The target is the HTH arsR-type domain-containing protein from Rickettsiaceae bacterium 4572_127, and the binder is a nanobody.

Target sequence: MKATTISVFKALGHKRRVQILKKISFRHQKKEKATLVFLSNELGIPRESTRFHLEELIKAKLIKKEKRKGGYVYISFERHLILDAKIALGEFLQ

Starting nanobody, numbered sequentially from its first residue: DVQLVESGGGLVQPGGSLRLSCAASGDSDSAIFMGWYRQAPGKQRELVATIFLDVIITYADSVKGRFTISRDNAKNTVYLQMNSLRPEDTAVYYCNAFRVSGGGRAYDYWGQGTLVTVSS

Predicted structure:
């Protein structure tokens, strides 16, 4: 199993990080920004916990942050890693 | 844990349509993906369609353009709309959900299956 796949598994091994990824993906689909404040409010979790989870997702290269007017936004990054994890999960479980 | 219950299978003529449902319960909102597999007699189980992170959809080439996967988040239910059915679509259809816990431990959940028979 590739090291990048293991990093993806570790990042996705927390319910709140999966929820954050889903919200970022939804905002991307609607061409809307995903900020720390939005994610914290939408999921009903404190900003510090939200920031921690975002940093874990960044370490796994599943998202990145970009500085924009009004602060940072979070966007999907290296989307092929998500597909690779899906394929590896299927092989691992079969 | 996650429990999955399929429904909607049956006997249909070639060219017909069926809609499969997979109702998920338990800790299913943490699933990374949900999807449909099928297994014809004497064959290995094969992937049919998936929803990844609620928004990323993939299909097997053999069903693309004929089948549509969707999710109703409020009902925690995944659907497979099957149109233009062919005899080679005859199989038991299984709902699948997958999640990962801390430390990378994977949990793979399967429903009981629902039989789809396409026959004239």

Every structure and every verdict below comes from computation; nobody has measured whether these designs bind.

## A31D + D108A

The first mutant paired A31D, in CDR1, with D108A, in CDR3. Together the mutations were computed to be favorable, by a plain margin, and the mutant became the current lead. At position 31 the interface contact did not change: the binder's backbone made a hydrogen bond to target K22 before and after. At position 108 the aspartate had only grazed target L93, while the new alanine rested against target F92. Nearby, binder I56 picked up target I82, F98 reached F92, and W110 met L93. A plausible reason is that a charged side chain gains little beside greasy residues such as F92 and L93, whereas a small nonpolar one is at home there. The two mutations were never separated, so neither can claim the credit.

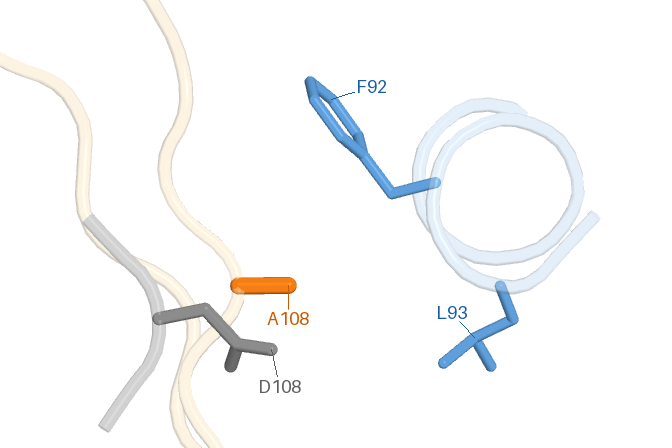
Close-up of D108A, with the old side chain in gray, the new one in orange, and target residues F92 and L93 in blue. Only one of the repeated predictions is pictured each time, with dashes for its possible hydrogen bonds; the text follows the consensus of the predictions, so the two can differ.

## S30R + I56L

Next came S30R in CDR1 with I56L in CDR2. This pair was computed to be neutral, so the current lead stayed in place. S30 had made only glancing contact with target K15 and V18; the longer arginine lay against K15. I56 had sat against target E78 and I82, and the leucine that replaced it held no lasting contact with the target. One side of the interface gained a little and the other lost a little. The new contact at position 30 was probably worth little, since arginine and lysine are both positively charged and offer each other no attraction.

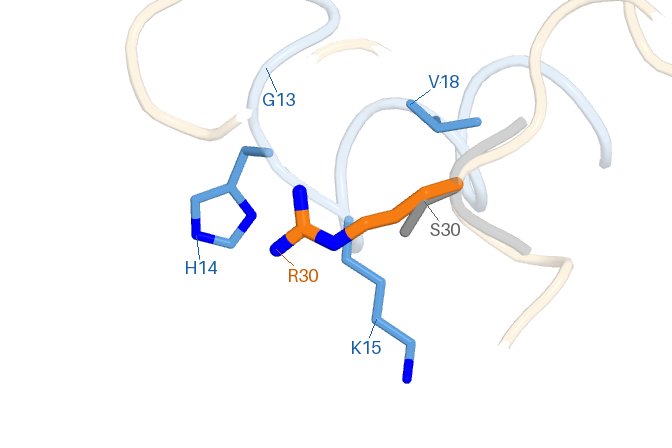
Close-up of S30R, with target residues G13, H14, K15 and V18.

## G102Q

G102 sits in CDR3, and the G102Q mutant was computed to be no better and no worse than the current lead, which was kept. The glycine had made a hydrogen bond, backbone to backbone, with target G13. With glutamine in its place that bond was gone, and the residue merely brushed G13. Elsewhere, binder D29 formed a salt bridge with target K15. The new attraction between opposite charges may have made up for the lost hydrogen bond, though the contacts alone cannot prove that the two cancelled out.

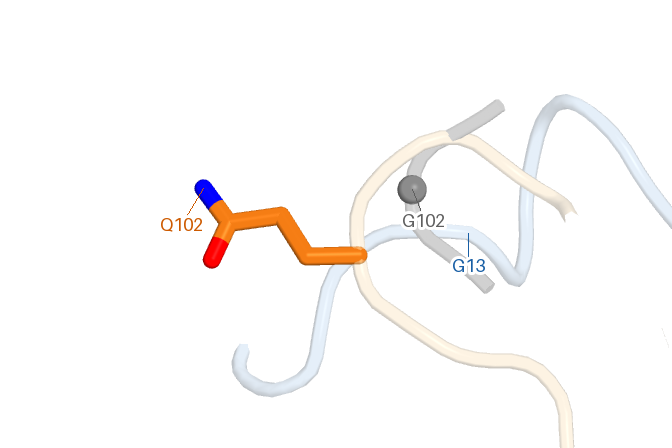
Close-up of G102Q beside target residue G13.

## D54E

The D54E mutation, in CDR2, lengthened an acidic side chain by one carbon. The change was computed to be neutral, and the current lead was not replaced. Aspartate had touched target K22 and formed a salt bridge with it, and glutamate did both as well. Around it, D29 gained a salt bridge with target K15, framework residue R71 no longer sat close to the like-charged K22, and G102 lost its backbone hydrogen bond with G13. The likeliest reading is that the negative charge facing K22 matters more here than the exact length of the side chain carrying it.

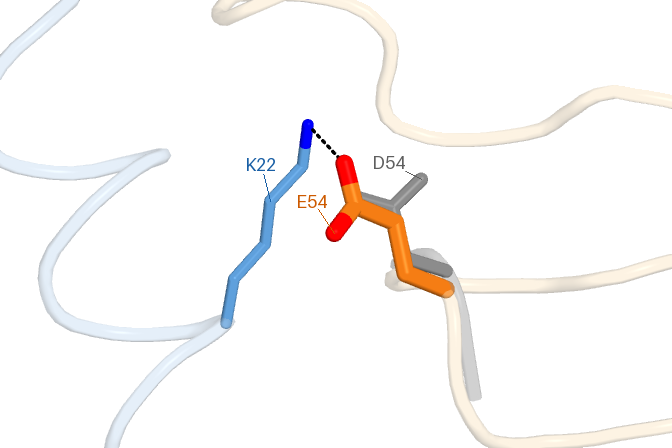
Close-up of D54E beside target residue K22.

## D29E + N96R

This mutant joined D29E in CDR1 to N96R in CDR3, and the combination was computed to be unfavorable. The current lead carried on unchanged. In the lead, D29 made a hydrogen bond to target Q19, and its backbone made another to K22; N96 had no lasting contact with the target. The modelling did not settle on a trustworthy arrangement for the mutant, so there are no new contacts to compare. D29E preserved the negative charge and N96R introduced a positive one, but which of them did the harm, or whether both did, remains open.

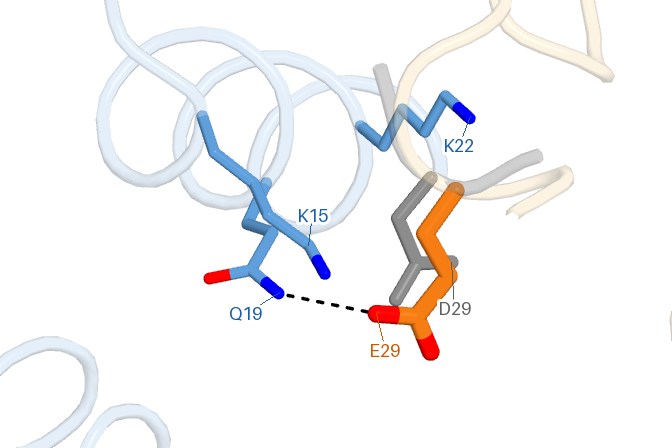
Close-up of D29E, with target residues K15, Q19 and K22.

## I56F + A106L

Here I56F in CDR2 was combined with A106L in CDR3. The pair was computed to be favorable, again by a plain margin, and this mutant became the current lead. I56 had lain against target E78 and I82; F56 lay against S25 and I82. A106 had touched target F9 and F92, and the larger leucine kept both and added G13. Binder F33 also reached K86, F52 reached L89, and F98 reached L93. There were losses too: V100 let go of L12, W110 let go of L93, and the backbone hydrogen bond between G102 and G13 disappeared. Larger nonpolar side chains probably covered more of the target's greasy surface, but the two mutations arrived together and share the result.

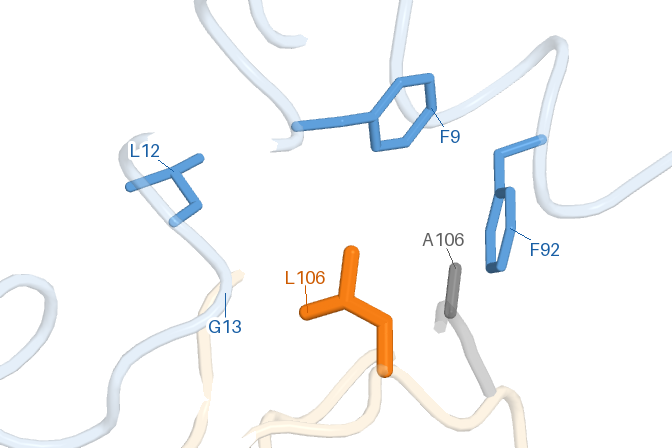
Close-up of A106L, with the old binder laid onto the new pose and target residues F9, L12, G13 and F92 shown.

## D54V

The D54V mutation replaced the CDR2 aspartate with a nonpolar residue of similar size. It was computed to be strongly unfavorable, and the current lead was retained. D54 had rested against target K22 and held it in a salt bridge. Valine has no charge and cannot form one. No reliable arrangement emerged for the mutant, so its contacts cannot be read directly. Still, with D54E neutral and D54V so costly, the inference is that K22 needs a negative partner at this position.

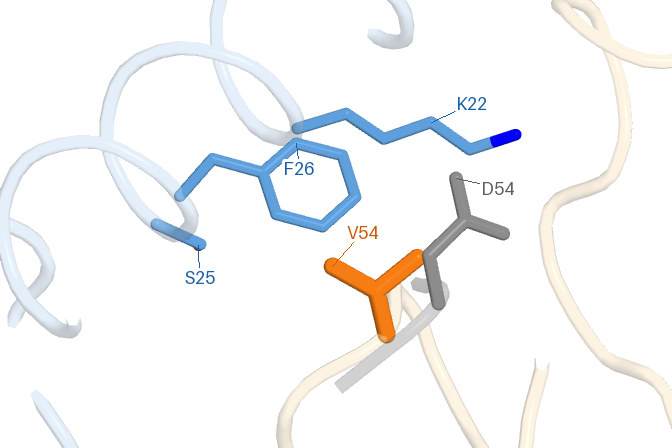
Close-up of D54V, with target residues K22, S25 and F26.

## S28A + F56G

S28A, in CDR1, was tried with F56G, in CDR2, and the mutant was computed to be unfavorable. The current lead was kept. Position 28 held on to its hydrogen bond, which the binder's backbone makes to target K22. Position 56 changed much more: phenylalanine had covered S25 and I82, and glycine made no lasting contact. V55 moved onto S25, but L106 lost F9 and G13, and A108 lost L93. Glycine has no side chain with which to cover I82, which may account for part of the drop, although the mutations were not tested apart.

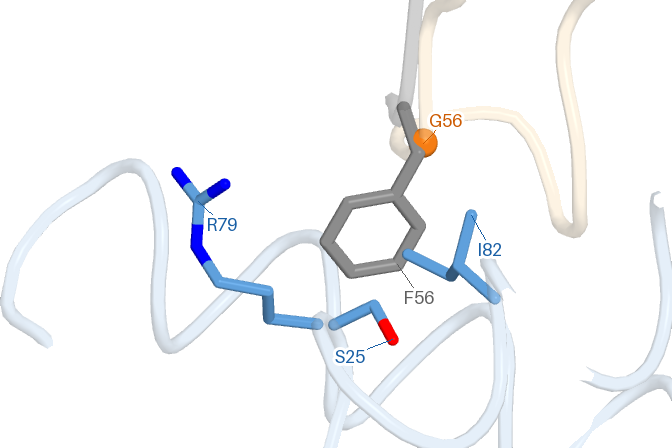
Close-up of F56G, with target residues S25, R79 and I82.

## F52Y

In CDR2, the F52Y mutation added a single hydroxyl group to an aromatic ring, and it was computed to be unfavorable. The current lead stayed. F52 had nestled among target I82, A85, K86 and L89; Y52 kept only I82, and the whole binder shifted on the target. V55 gained S25, and V100 gained F9 and L12. In exchange, S28 lost its backbone hydrogen bond to K22, D29 moved off Q19, and F33 moved off L93. The added polarity was probably a poor match for a largely nonpolar pocket. Since this mutation was tested alone, the result belongs to position 52.

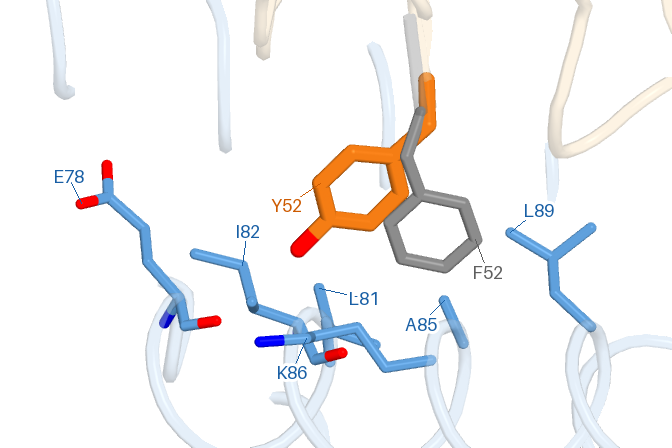
Close-up of F52Y, with target residues E78, L81, I82, A85, K86 and L89.

## D29Q + I32D

Two CDR1 mutations, D29Q and I32D, were made together and computed to be strongly unfavorable, so the current lead went forward as it was. D29 had been in contact with target Q19, and I32 had pressed against target L12 and V18. The mutant gave no dependable model, leaving its new contacts unknown. The chemistry at position 32 offers a likely reason: aspartate brings a negative charge to a spot lined by nonpolar L12 and V18. This mutant alone, however, cannot separate that effect from whatever D29Q did.

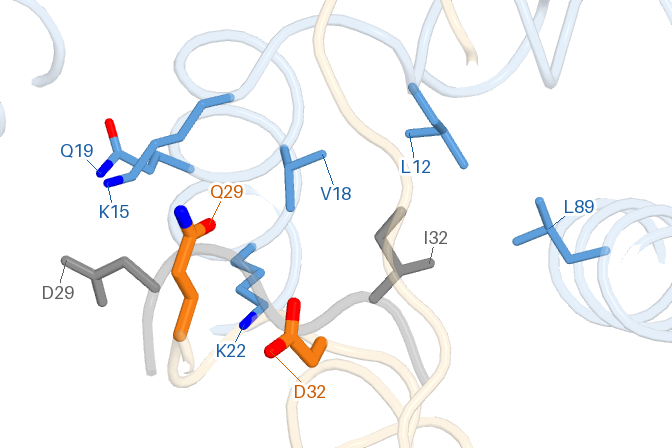
Close-up of D29Q and I32D, with the variant laid onto the earlier design's pose and target residues L12, K15, V18, Q19, K22 and L89 shown.

## D27Y + F52D

D27Y in CDR1 and F52D in CDR2 were computed to be strongly unfavorable as a pair. The current lead was unchanged. D27 had formed a salt bridge with target K15, which tyrosine, lacking a full negative charge, would not be expected to replace. F52 had filled the space among I82, A85, K86 and L89, where aspartate is both smaller and charged. Once more the model was too uncertain to show what contacts remained. The loss of a large nonpolar ring at position 52 is a reasonable suspect, but the damage cannot be divided between the two positions.

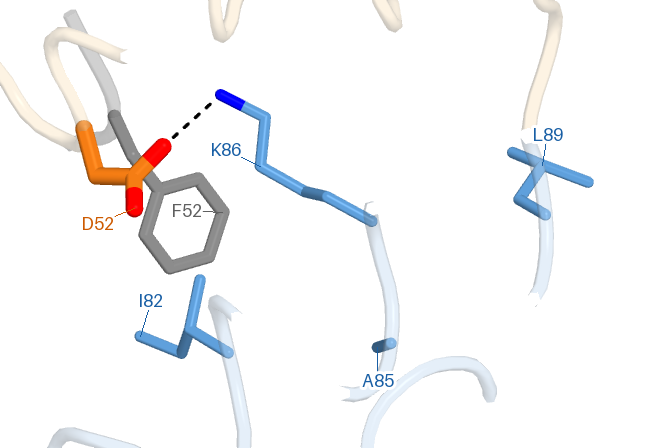
Close-up of F52D, with target residues I82, A85, K86 and L89.

## D29Q

This time D29Q was made by itself in CDR1. It was computed to be neutral, and the current lead held its place. Glutamine kept the contact with target Q19, and the binder's backbone at position 29 now made a hydrogen bond to K22. The one loss was F52's contact with A85. Position 29 therefore seems able to do without its negative charge, perhaps because a polar side chain still suits polar Q19. The result also sheds light on the earlier D29Q + I32D mutant: with D29Q harmless alone, I32D becomes the likelier source of that steep drop, unless the two interfered with each other.

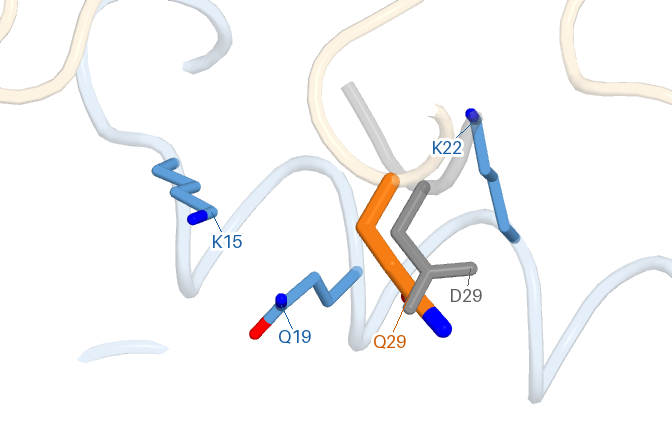
Close-up of D29Q, with target residues K15, Q19 and K22.

## G104L + A108I

Both mutations in this mutant, G104L and A108I, enlarged nonpolar side chains in CDR3. The pair was computed to be unfavorable, and the current lead was kept. Locally, contact increased: G104 had only skimmed target G13, while L104 lay against F9 and K10, and position 108 went from touching L93 to touching both F92 and L93. Farther away, F33 lost K86, F52 lost A85, and V100 lost H14. The added bulk may have disturbed neighbors that were already well placed. More contact at the mutated positions did not bring a better computed result.

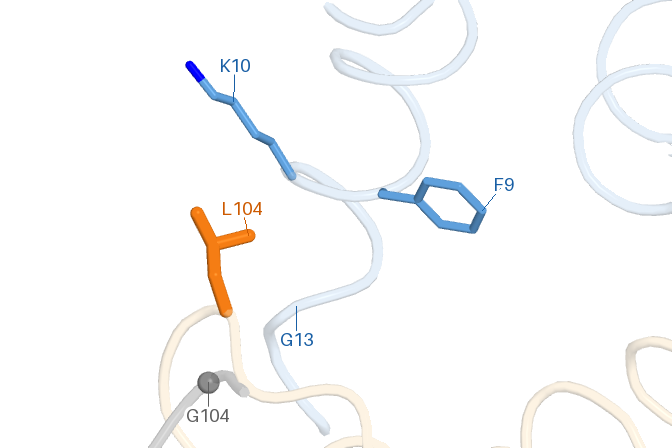
Close-up of G104L, with the old binder laid onto the new pose and target residues F9, K10 and G13 shown.

## F33I + F52H

F33I, in CDR1, and F52H, in CDR2, each removed a phenylalanine. Their combination was computed to be strongly unfavorable, and the current lead remained. F33 had touched target K86 and L93, while F52 had covered I82, A85, K86 and L89. No trustworthy arrangement was found for the mutant. Histidine is aromatic but more polar than phenylalanine, which may suit it poorly to the nonpolar neighbors of position 52. That agrees with F52Y, which was unfavorable by itself, but the share owed to F33I is unknown.

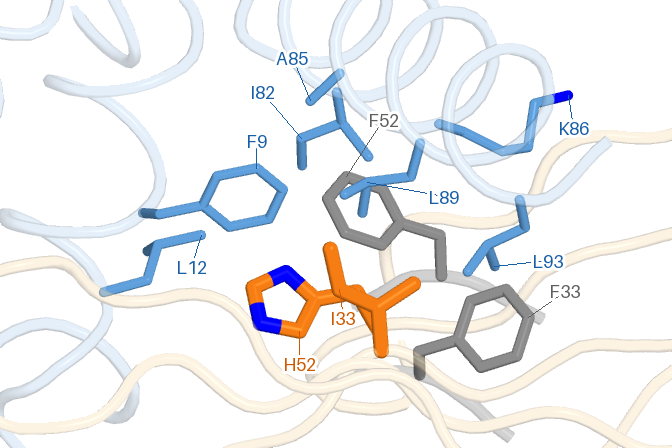
Close-up of F33I and F52H, with target residues F9, L12, I82, A85, K86, L89 and L93.

## D27L + F98L

D27L in CDR1 was paired with F98L in CDR3, and the mutant was computed to be about equal to the current lead, which was not replaced. D27 gave up its salt bridge with target K15, and L27 found no lasting contact of its own. F98 had touched L89, F92 and L93; L98 kept only F92. The binder also shifted. D29 gained a hydrogen bond to Q19, I32 exchanged L12 for F9, F33 exchanged K86 for L89, and S28 lost its backbone hydrogen bond to K22. The new contacts may have compensated for the old ones. In this setting, at least, the salt bridge to K15 was not indispensable.

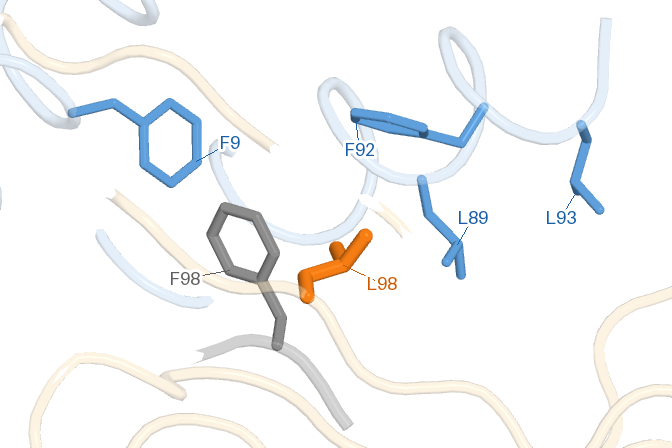
Close-up of F98L, with target residues F9, L89, F92 and L93.

## F56L + L106E

F56L in CDR2 and L106E in CDR3 were computed to be strongly unfavorable together, leaving the current lead in place. L56 kept I82 but lost S25, which V55 then touched instead. At position 106 the change was sharper: leucine had sat against target F9, G13 and F92, and glutamate only skimmed F9. S28 lost its backbone hydrogen bond to K22, and V100 lost V18. A negative charge is a poor companion for the aromatic rings of F9 and F92, so L106E is the stronger suspect, though no mutant tested it alone.

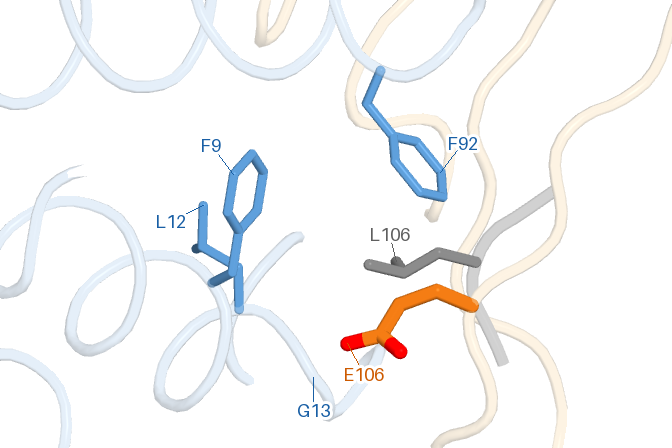
Close-up of L106E, with target residues F9, L12, G13 and F92.

## F56D

The F56D mutation put a charged residue in CDR2 where a large ring had been. It was computed to be neutral, and the current lead continued. F56 had touched target S25 and I82; D56 stayed against I82 and formed a salt bridge with K86. I32 gained F9, F33 gained L89 while losing K86 and L93, and framework residue Y37 gained L93. S28 lost its backbone hydrogen bond to K22. Attraction between the aspartate and positively charged K86 probably offset the lost ring. Position 56 can evidently be served by more than one kind of chemistry.

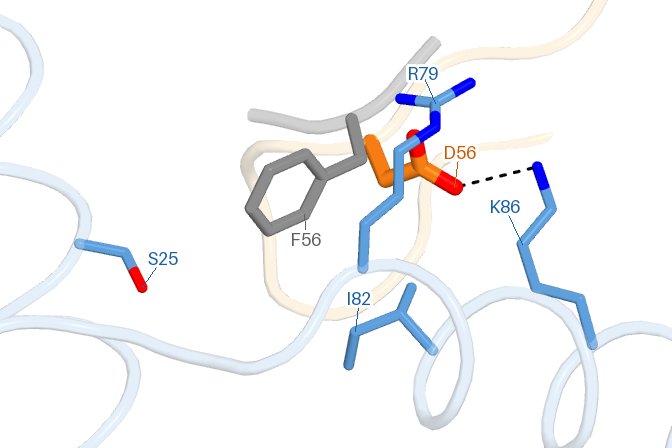
Close-up of F56D, with target residues S25, R79, I82 and K86.

## F98V

F98V trimmed a CDR3 phenylalanine to a much smaller nonpolar residue. By itself it was computed to be strongly favorable, and this mutant became the current lead. F98 had touched target L89, F92 and L93, and V98 kept L89 and L93 but gave up F92. D29 gained a hydrogen bond to Q19, I32 gained F9, and F33 gained L89. On the other side of the ledger, S28 lost its backbone hydrogen bond to K22, F33 lost K86, and V100 lost H14. The contacts do not explain so large a gain, because the neutral D27L + F98L mutant had won the same new ones. What can be said is that a compact nonpolar side chain suited this spot.

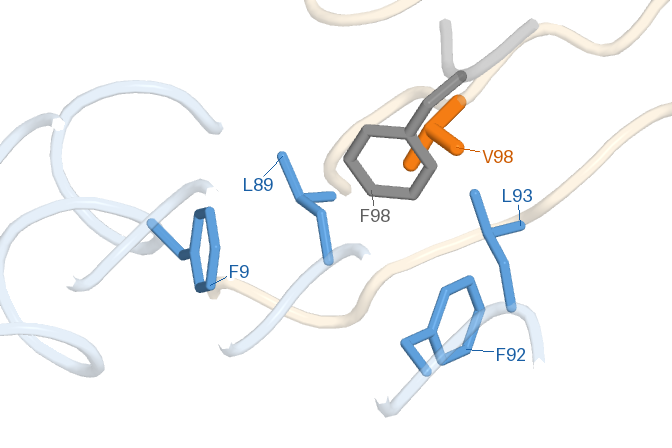
Close-up of F98V, with target residues F9, L89, F92 and L93.

## N96W + G103Y

N96W and G103Y placed two large aromatic residues in CDR3, and the pair was computed to be unfavorable. The current lead was not replaced. N96 had rested against target L93, and W96 reached both L89 and L93. G103 had just grazed K10, and Y103 held no lasting contact. F33 gained A85 but lost L93; F52 gained L81 but lost K86 and L89; L53 gained K22. Tryptophan's bulk near L89 may have pushed F52 away from it, trading an established contact for a new one. The separate effects of the two mutations are unknown.

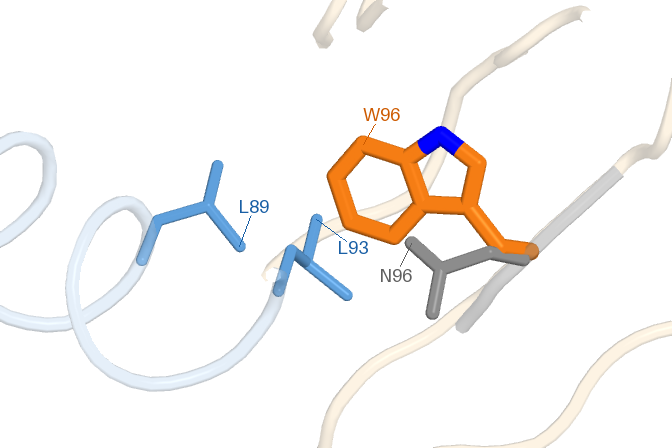
Close-up of N96W, with target residues L89 and L93.

The overall best design was therefore the F98V mutant, which carries A31D, I56F, F98V, A106L and D108A relative to the start. It was computed to be far better than the starting nanobody, and its modelled interface is a confident one.

Final nanobody: DVQLVESGGGLVQPGGSLRLSCAASGDSDSDIFMGWYRQAPGKQRELVATIFLDVFITYADSVKGRFTISRDNAKNTVYLQMNSLRPEDTAVYYCNAVRVSGGGRLYAYWGQGTLVTVSS

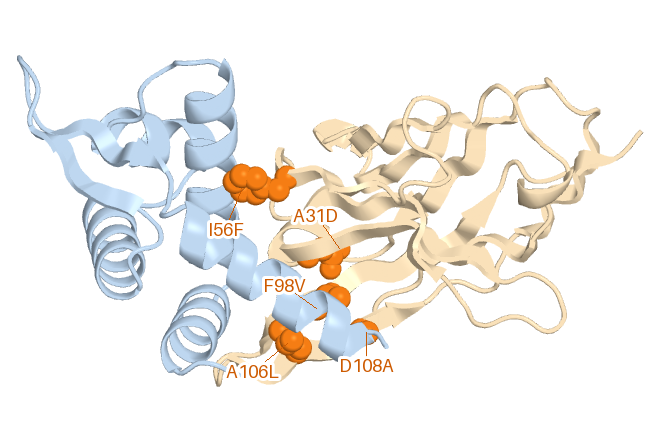
The whole final complex, with the target in pale blue, the binder in pale orange, and the side chains that differ from the start as orange spheres.

## What this target wants from a binder

The predictions favor a binder that covers a greasy surface and answers the lysines at its edge. The clearest anchor is position 52, where phenylalanine sits among target I82, A85, K86 and L89. Tyrosine was unfavorable there on its own, and histidine and aspartate both appeared in strongly unfavorable pairs. A large, fully nonpolar ring is the choice to keep.

Position 54 needs a negative charge for target K22. Aspartate and glutamate were computed to be equivalent, while valine was strongly unfavorable.

In CDR3, position 106 favors leucine against F9, L89 and F92, though it arrived alongside I56F, and glutamate was tested only alongside F56L. Position 98 favors compact valine against L89 and L93, and this is the best-isolated gain. In CDR1, I32 covers F9, L12 and V18, and the evidence against a charge there is strong but indirect.

Other positions look more forgiving. Position 56 accepted phenylalanine or aspartate, while glycine was tried only in an unfavorable pair. Position 29 accepted glutamine. G102's backbone hydrogen bond to G13 could be lost without a computed penalty, and so, in one pairing, could D27's salt bridge to K15.

The predictions advise against putting charge or extra polarity next to the target's nonpolar residues, and against removing the negative charge that faces K22. They also caution against adding bulk to CDR3 simply to gain contact: the pairs G104L + A108I and N96W + G103Y both touched more of the target at a mutated position, and both were computed to be unfavorable.